An antibody Fv against an archaeal nascent polypeptide-associated complex protein

An isoleucine near the start of a helix, with acidic side chains close by, is the landmark of this site on the nascent polypeptide-associated complex protein from the DPANN group. Nothing here has been assayed: the structures and all effects on binding are a model's predictions.

Target, possibly one domain of the protein: MFNVNPKQMQKMMQQMGMSTIELDATEVRIICPDKTIIIENPSVQKIKMHGQTSFQITGTETEVDNSQLEEAAEEKEDFSDEDIKIIMEQTGKSREKIEKVLKETGDIAETIIMLNK

Starting Fv: VH: QVKLVESGGGVVQPGRSLRLSCEASGFISKKYFSHWVRQAPGKGLEWVAVIKPYKDSTYYADSVKGRFTISRDNSKNTVFMQMDSLRAEDTAVYYCHRTPFRLDSFKDYWGQGTLVTVSS VL: DIQMTQSPSTLSASVGDRVTITCRASQFIIVFLAWYQQKPGKAPKLLIYKGDTLQSGVPSRFSGSGSETHFTLTISSLQPDDVATYYCQELFSRRPTFGQGTKVEIK

Co-folded model of the target and the binder:
Amino acid sequence: MFNVNPKQMQKMMQQMGMSTIELDATEVRIICPDKTIIIENPSVQKIKMHGQTSFQITGTETEVDNSQLEEAAEEKEDFSDEDIKIIMEQTGKSREKIEKVLKETGDIAETIIMLNK
Amino acid sequence: QVKLVESGGGVVQPGRSLRLSCEASGFISKKYFSHWVRQAPGKGLEWVAVIKPYKDSTYYADSVKGRFTISRDNSKNTVFMQMDSLRAEDTAVYYCHRTPFRLDSFKDYWGQGTLVTVSS
Amino acid sequence: DIQMTQSPSTLSASVGDRVTITCRASQFIIVFLAWYQQKPGKAPKLLIYKGDTLQSGVPSRFSGSGSETHFTLTISSLQPDDVATYYCQELFSRRPTFGQGTKVEIK
Repeated sequence: MFNVNPKQMQKMMQQMGMSTIELDATEVRIICPDKTIIIENPSVQKIKMHGQTSFQITGTETEVDNSQLEEAAEEKEDFSDEDIKIIMEQTGKSREKIEKVLKETGDIAETIIMLNK
Repeated sequence: QVKLVESGGGVVQPGRSLRLSCEASGFISKKYFSHWVRQAPGKGLEWVAVIKPYKDSTYYADSVKGRFTISRDNSKNTVFMQMDSLRAEDTAVYYCHRTPFRLDSFKDYWGQGTLVTVSS
Repeated sequence: DIQMTQSPSTLSASVGDRVTITCRASQFIIVFLAWYQQKPGKAPKLLIYKGDTLQSGVPSRFSGSGSETHFTLTISSLQPDDVATYYCQELFSRRPTFGQGTKVEIK
């Protein structure tokens, strides 16, 4: 490691046409054709040199298959309280029972039919 | 902007086969029911088939059961209908129609239709 | 299977008239009913879902009512742009059946 004080380092970087900015990012996602790389609470530096922009990202990565990410998002959208209420009114069953059957059927009408058997 | 585009229609002789496709341009949730709906010239709408978003369960109108098969590709972006043993009464415009899982927010999508003509 | 009986088959009215179309299901379908408008050469357009809920972008002169087996689509003041064929569809059964349609014309 070369022994240069911070002012000299900054000046050398400016003479090379280089600047850096620390970004206060909470997350970085890198979206690939088959997977997504997620980095939580990353250290991100934006580096501009000769009109080109680069990013240096440091942090713990997690890889997730895109199919798994899509499945998780769809599960999060599965149920509304209003739709559950319709099923409860028609069947007299508990919310837990309704949610279990609804996850199996993916169909509000079929769930009512099954629960009234 | 989501659009559904049907393709695969045409003129065929009775007893022959056609395969229809319906492709979504843009994102539609995988929690959508995918239907085929047909309309013979000068007639009303007739529901034909559905493939459900979960477990790929399929159901058919009695008029096509055993002859038509609805399926979906691995991406779930494209829905197909294989039409075998075609008859003159199958002549219609075929629409794809996608309906959501949820009742509280009901956004559906229709394609513009593809014409199938079965004649000698 | 659920049969959907729609009436009338054809309706002729003047601009500004109140128009009513009915749809009767052969079995209880709760509120699982949709109303569609179709103009010649075009795909159907959803007007009403859940029996009574107006779809975004549909003019407020359209309304739906009913439950269980008897449903009504109402146009409070018929406009020239409303000349079309209207369909109901049940969304309760495994085979979601359409009504036979109502053609609306202006006198």

Binder residues are marked HC or LC, for heavy or light chain, and unmarked residues are the target's. Numbering is sequential along each chain and follows no antibody scheme.

That isoleucine is I108, which forms a greasy patch with A109, I112 and I113. CDR-L1 and CDR-L3 cover the patch, while CDR-H3 lies between I108 and the acidic pair E82 and D83. Each variant is built on and compared with the reference, the best design so far.

Variant 1. The swaps are HC F33→I, where the ring packs against D107, and HC Y54→F, where the tyrosine rests on T105. The pair is predicted to be strongly deleterious. No reliable pose emerges, so there are no new contacts to read. Isoleucine may be a poor substitute for a flat ring, but the lost hydroxyl could also matter.

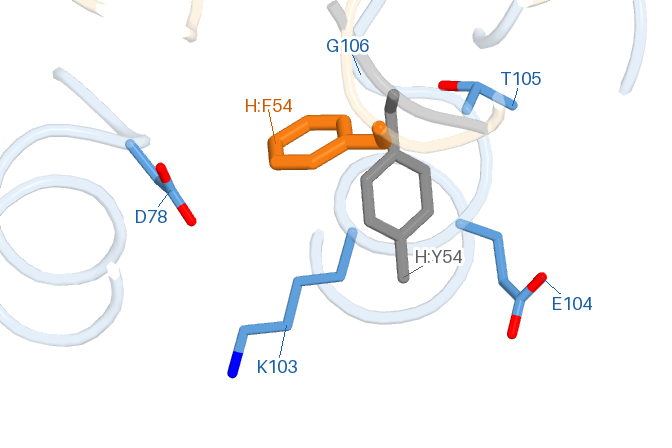
HC Y54→F (old side chain gray, new orange) overlaid on the earlier pose, near target residues D78 and K103 to G106 (blue). In every panel, a dashed line is a polar contact in that particular model; the text follows the consensus of the predictions, so the two can differ.

Variant 2. HC Y54→F now comes with two CDR-L1 swaps: LC I30→S, at a residue touching Q90 and I112, and LC F32→I, at the ring covering I108, A109 and I112. By the model, this variant is less likely to bind. Its placement is uncertain, though shrinking two neighboring side chains plausibly leaves the greasy patch poorly covered.

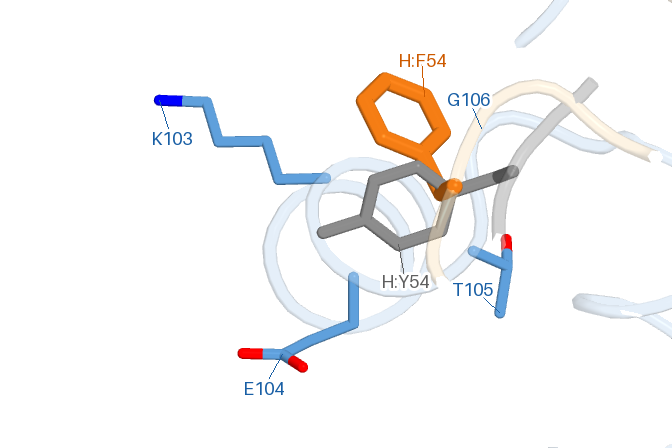
HC Y54→F beside target residues K103 to G106.

Variant 3. HC Y54→W enlarges the ring on T105, LC L91→R charges a residue that grazes A109, and LC F92→Y adds a hydroxyl over A109 and I113. The calculation disfavors the combination and finds no dependable pose. An arginine beside a nonpolar surface is a reasonable suspect, but it is not tested alone.

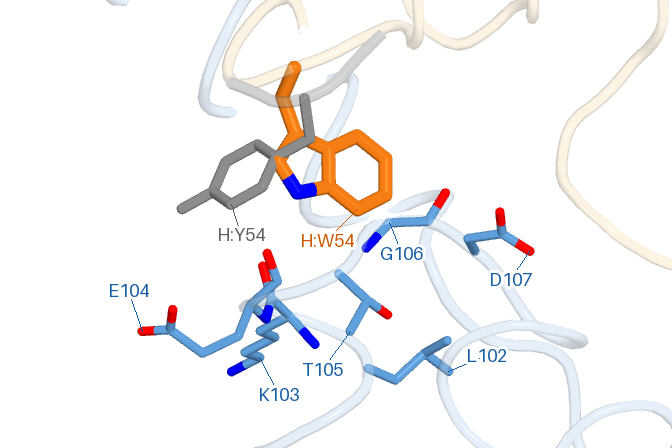
HC Y54→W overlaid on the earlier pose, with target residues L102 to D107.

Variant 4. LC I30→L reshapes the side chain against Q90 and I112, and LC R94→S replaces the salt-bridge partner of E110. The predicted effect is deleterious. The model cannot settle on an arrangement, but serine offers no charge to pair with the glutamate, which may explain the loss.

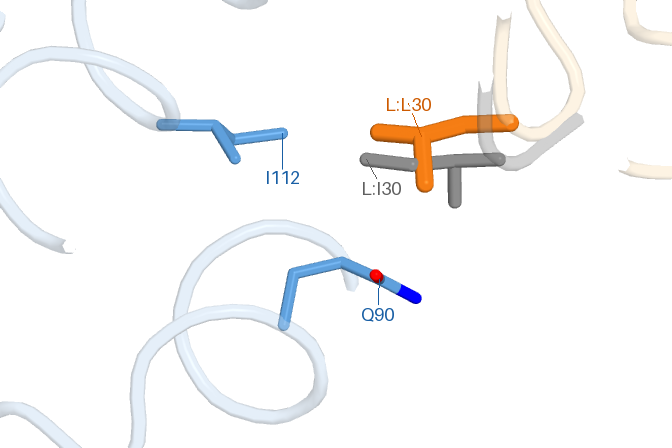
LC I30→L with target residues Q90 and I112.

Variant 5. HC P100→V alters a CDR-H3 residue with no stable contact, and LC R94→K shortens the partner of E110. HC D104→K reverses the charge of an aspartate that hydrogen-bonds to S80 but sits close to E82 and D83. Together they are predicted to be strongly beneficial, and this becomes the reference. HC K104 lies against E82, HC R102 reaches D83, and HC F27 picks up E70 and E74. LC K94 holds no steady contact, and HC K52 loses its bridge to D107. Relief of repulsion at the acidic pair is the likeliest reason, although the three swaps share the result.

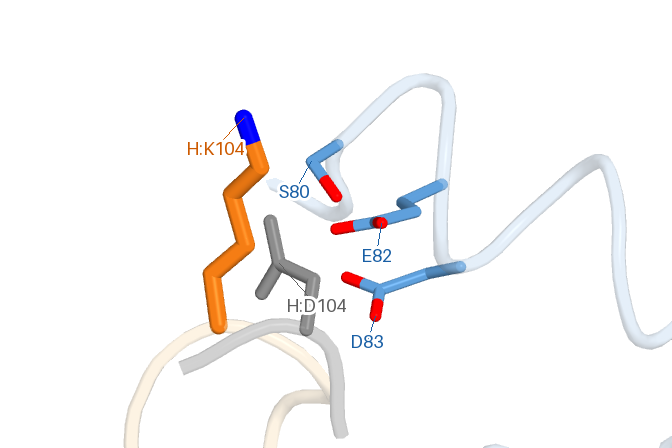
HC D104→K with target residues S80, E82 and D83.

Variant 6. HC S29→R lengthens a residue lying against E74, and LC F32→Y adds a hydroxyl to the ring on I108 and I112. The variant is far less likely to bind, by the model, and cannot be placed with confidence. Arginine ought to suit the nearby glutamates, so suspicion falls on a polar group pressed against the isoleucines.

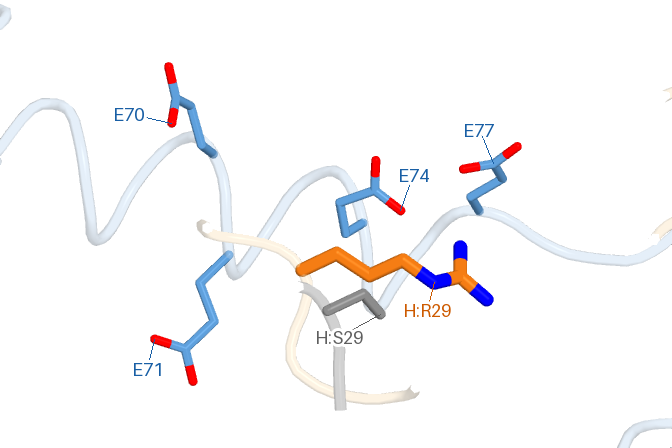
HC S29→R overlaid on the earlier pose, near target residues E70, E71, E74 and E77.

Variant 7. HC F27→Y modifies the ring on E70, E71 and E74, and HC K107→R changes the residue bridging E74 and E77. HC L103→I moves the branch of a side chain packed on E82, D83 and I86, whose backbone hydrogen-bonds to D83. The set is predicted to be neutral, and the reference stays. HC I103 keeps all those contacts, HC Y27 trades its packing for a hydrogen bond to E75, and HC R107 bridges only E74. These look like roughly even exchanges.

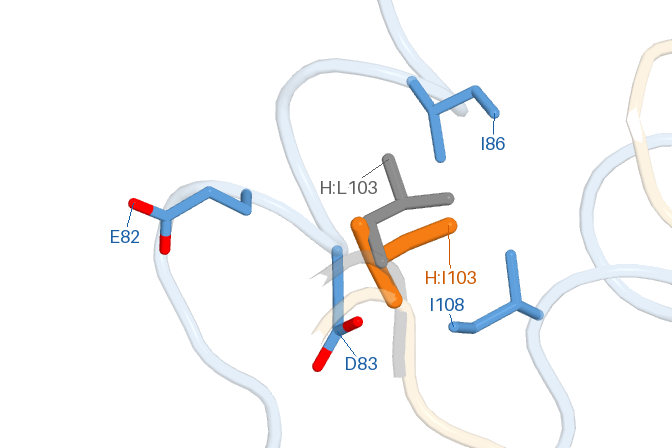
HC L103→I with target residues E82, D83, I86 and I108.

Variant 8. All three swaps fall in CDR-H3: HC F101→L on I108, HC L103→V on E82, D83 and I86, and HC K104→R on E82. The calculation strongly disfavors them. Without a trustworthy pose the cause is a guess, but valine may be too short to fill the space that leucine and isoleucine occupy.

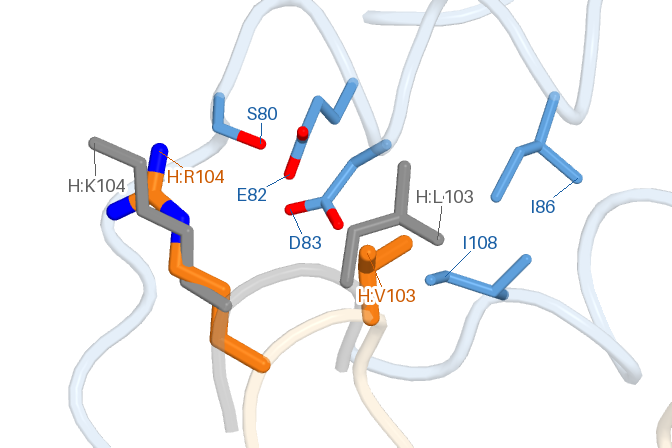
HC L103→V and HC K104→R with target residues S80, E82, D83, I86 and I108.

Variant 9. HC L103→M puts a longer, unbranched side chain at the position touching E82, D83 and I86. LC R95→P changes a CDR-L3 residue with no lasting contact. This variant is more likely to bind, by the model, and takes over as the reference. HC M103 keeps the leucine's contacts and also reaches I108. HC F33 gains G106 and LC K94 bridges E110, while HC F27 leaves E74. Methionine probably fills the space between the two helices better, and proline may steady CDR-L3; their contributions cannot be separated.

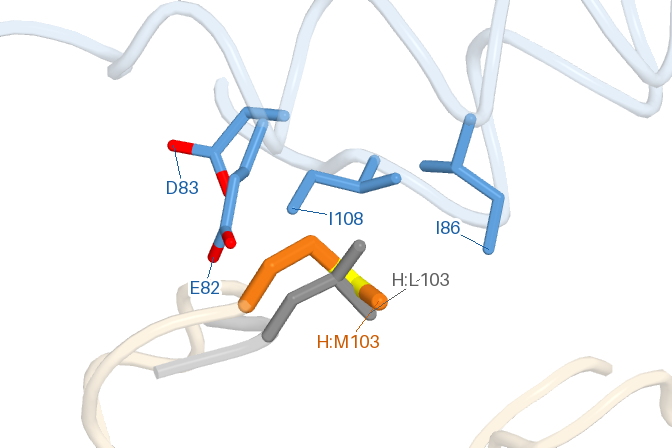
HC L103→M with target residues E82, D83, I86 and I108.

Variant 10. HC I28→P changes a residue with no steady partner, LC I30→M the one on Q90 and I112, and LC F32→L the ring over I108, A109 and I112. The prediction is strongly deleterious, with no clear pose. Every variant replacing LC F32 has now lost ground, suggesting that the patch prefers a plain phenyl ring, though other swaps always accompany it.

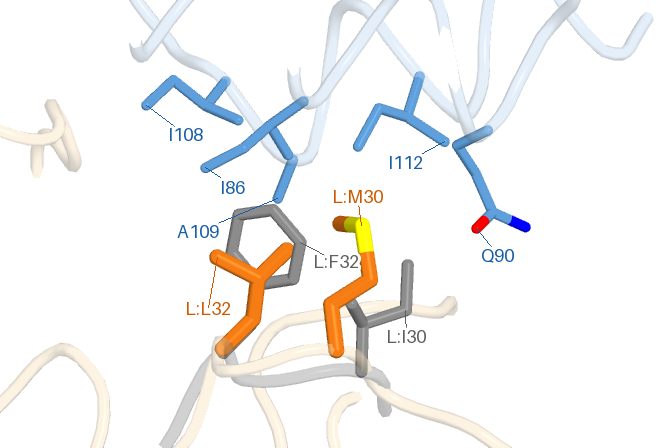
LC I30→M and LC F32→L with target residues I86, Q90, I108, A109 and I112.

Variant 11. HC F33→N removes the ring from G106 and D107, HC M103→L restores leucine where methionine extends to I108, and LC F92→Y adds a hydroxyl over A109, I112 and I113. The result is heavily disfavored by the calculation. HC N33 only brushes D107, HC L103 falls short of I108, and LC Y92 packs as before. HC K52 regains D107, but HC K31 loses its hold on E75 and the E77 backbone. The thinner heavy-chain packing is the probable cost.

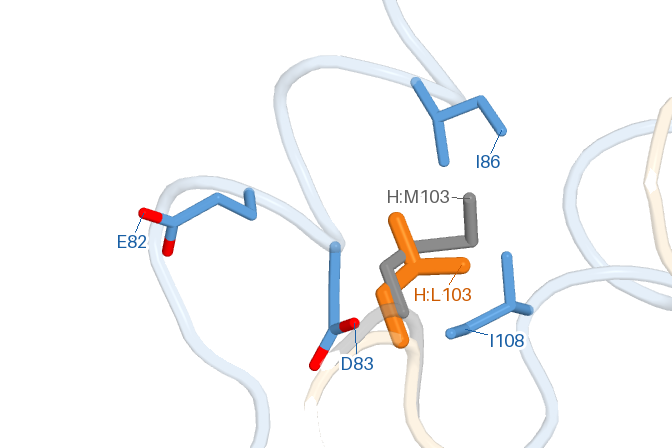
HC M103→L with target residues E82, D83, I86 and I108.

Variant 12. Two earlier swaps are paired: HC S29→R, where the serine now just grazes E74, and LC F92→Y, over A109, I112 and I113. The model finds this variant about as likely to bind as the reference, which is kept. HC R29 lies against E75, LC Y92 keeps A109 and I113, and HC K31 loses its backbone hydrogen bonds to E74 and E75. Both swaps seem tolerable, which points toward their companions as the trouble in variants 3, 6 and 11.

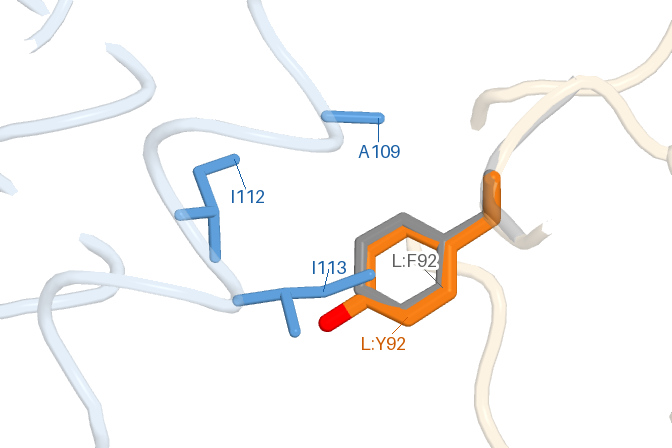
LC F92→Y with target residues A109, I112 and I113, the earlier binder overlaid on the new pose.

Variant 13. HC F33→N, at G106 and D107, and HC M103→L, at the residue reaching I108, are joined by HC K104→D, at the lysine on E82. A large deleterious effect is predicted, and no pose is convincing. Aspartate presumably brings back the repulsion, but the other two swaps also appear in variant 11, so its share is unclear.

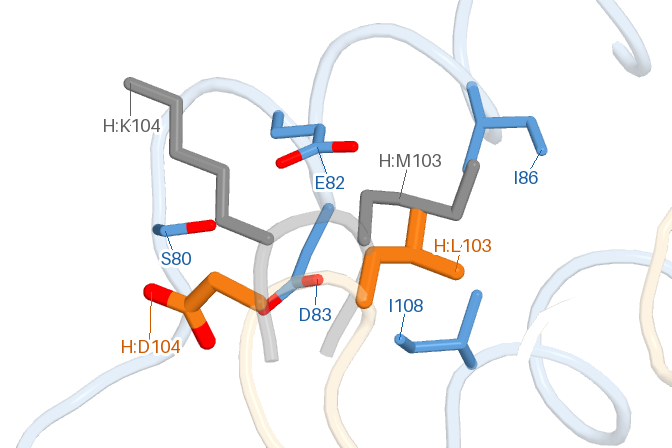
HC M103→L and HC K104→D with target residues S80, E82, D83, I86 and I108.

Variant 14. Three acids go in: HC G26→E and HC K30→E, at residues lightly touching S67 and E75 respectively, and HC F101→D, at the ring on I108. The calculation neither favors nor disfavors the variant, so the reference stands. Neither glutamate makes a steady contact, HC D101 only skims I108, and HC K31 lets go of E75 and the E77 backbone. The contacts do not explain this tolerance, but the HC F101 ring appears dispensable here.

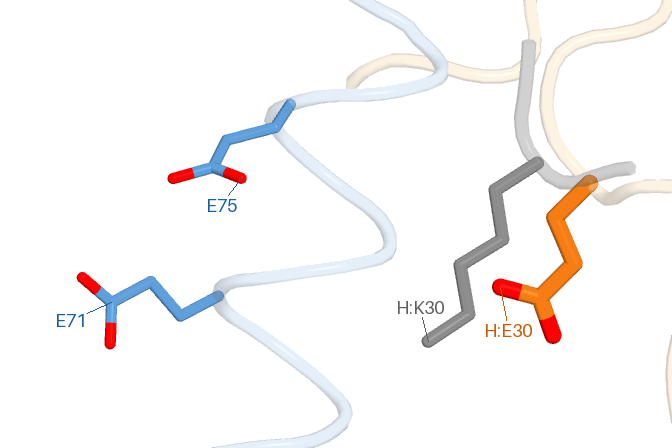
HC K30→E with target residues E71 and E75.

Variant 15. HC Y32→G removes a side chain that packs on and hydrogen-bonds to E74. HC Y54→N replaces a ring now only glancing off K103 and G106, and LC I30→P alters the contact with Q90 and I112. The net effect is predicted to be neutral, and the swaps are not kept. HC G32 has no stable contact, LC P30 retains only Q90, and HC K31 loses E75. In return, HC N54 hydrogen-bonds to the E104 backbone, HC K104 bridges E82, and LC F28 meets Q90. Gains and losses may simply cancel.

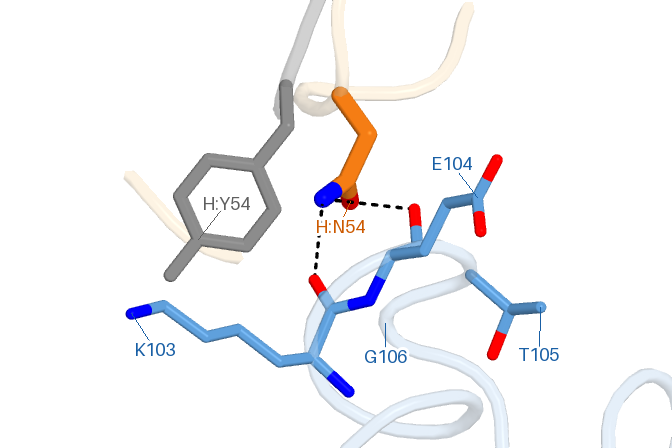
HC Y54→N beside target residues K103 to G106.

The best design is variant 9, carrying HC P100→V, HC L103→M, HC D104→K, LC R94→K and LC R95→P. It is predicted to be far more likely to bind than the start, though confidence in its modelled interface is only moderate.

Final Fv: VH: QVKLVESGGGVVQPGRSLRLSCEASGFISKKYFSHWVRQAPGKGLEWVAVIKPYKDSTYYADSVKGRFTISRDNSKNTVFMQMDSLRAEDTAVYYCHRTVFRMKSFKDYWGQGTLVTVSS VL: DIQMTQSPSTLSASVGDRVTITCRASQFIIVFLAWYQQKPGKAPKLLIYKGDTLQSGVPSRFSGSGSETHFTLTISSLQPDDVATYYCQELFSKPPTFGQGTKVEIK

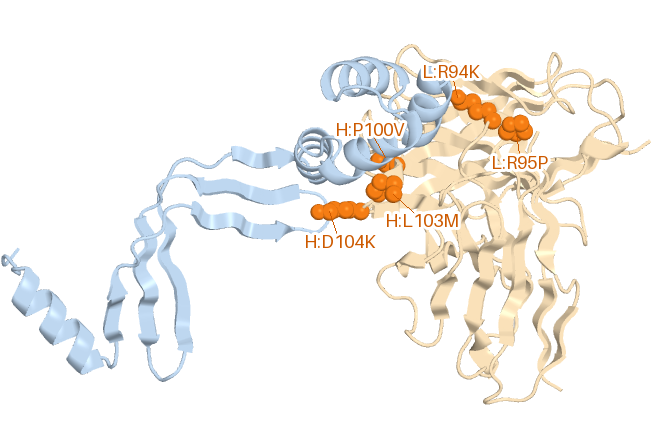
The final complex, with the target pale blue, the binder pale orange and side chains that differ from the start as orange spheres.

For this target, the predictions favor a nonpolar cover over the greasy patch, with positive charge facing the neighboring acids. That means phenylalanine at LC 32 over I108, A109 and I112, phenylalanine or tyrosine at LC 92 over A109 and I113, and phenylalanine at HC 33 against G106 and D107. HC 103 suits a long hydrophobic side chain, preferably methionine, spanning I86 to I108 while its backbone bonds to D83. Lysine is favored at HC 104 beside E82, as is a basic residue at LC 94 near E110.

The CDR-H1 residues facing the glutamate-rich helix seem more forgiving, as do HC 101 and LC 30 in some combinations. The calculations argue against an acid at HC 104, a short side chain at HC 103, and replacing the ring at HC 33 or LC 32. Since every variant combines swaps, each of these preferences remains an inference.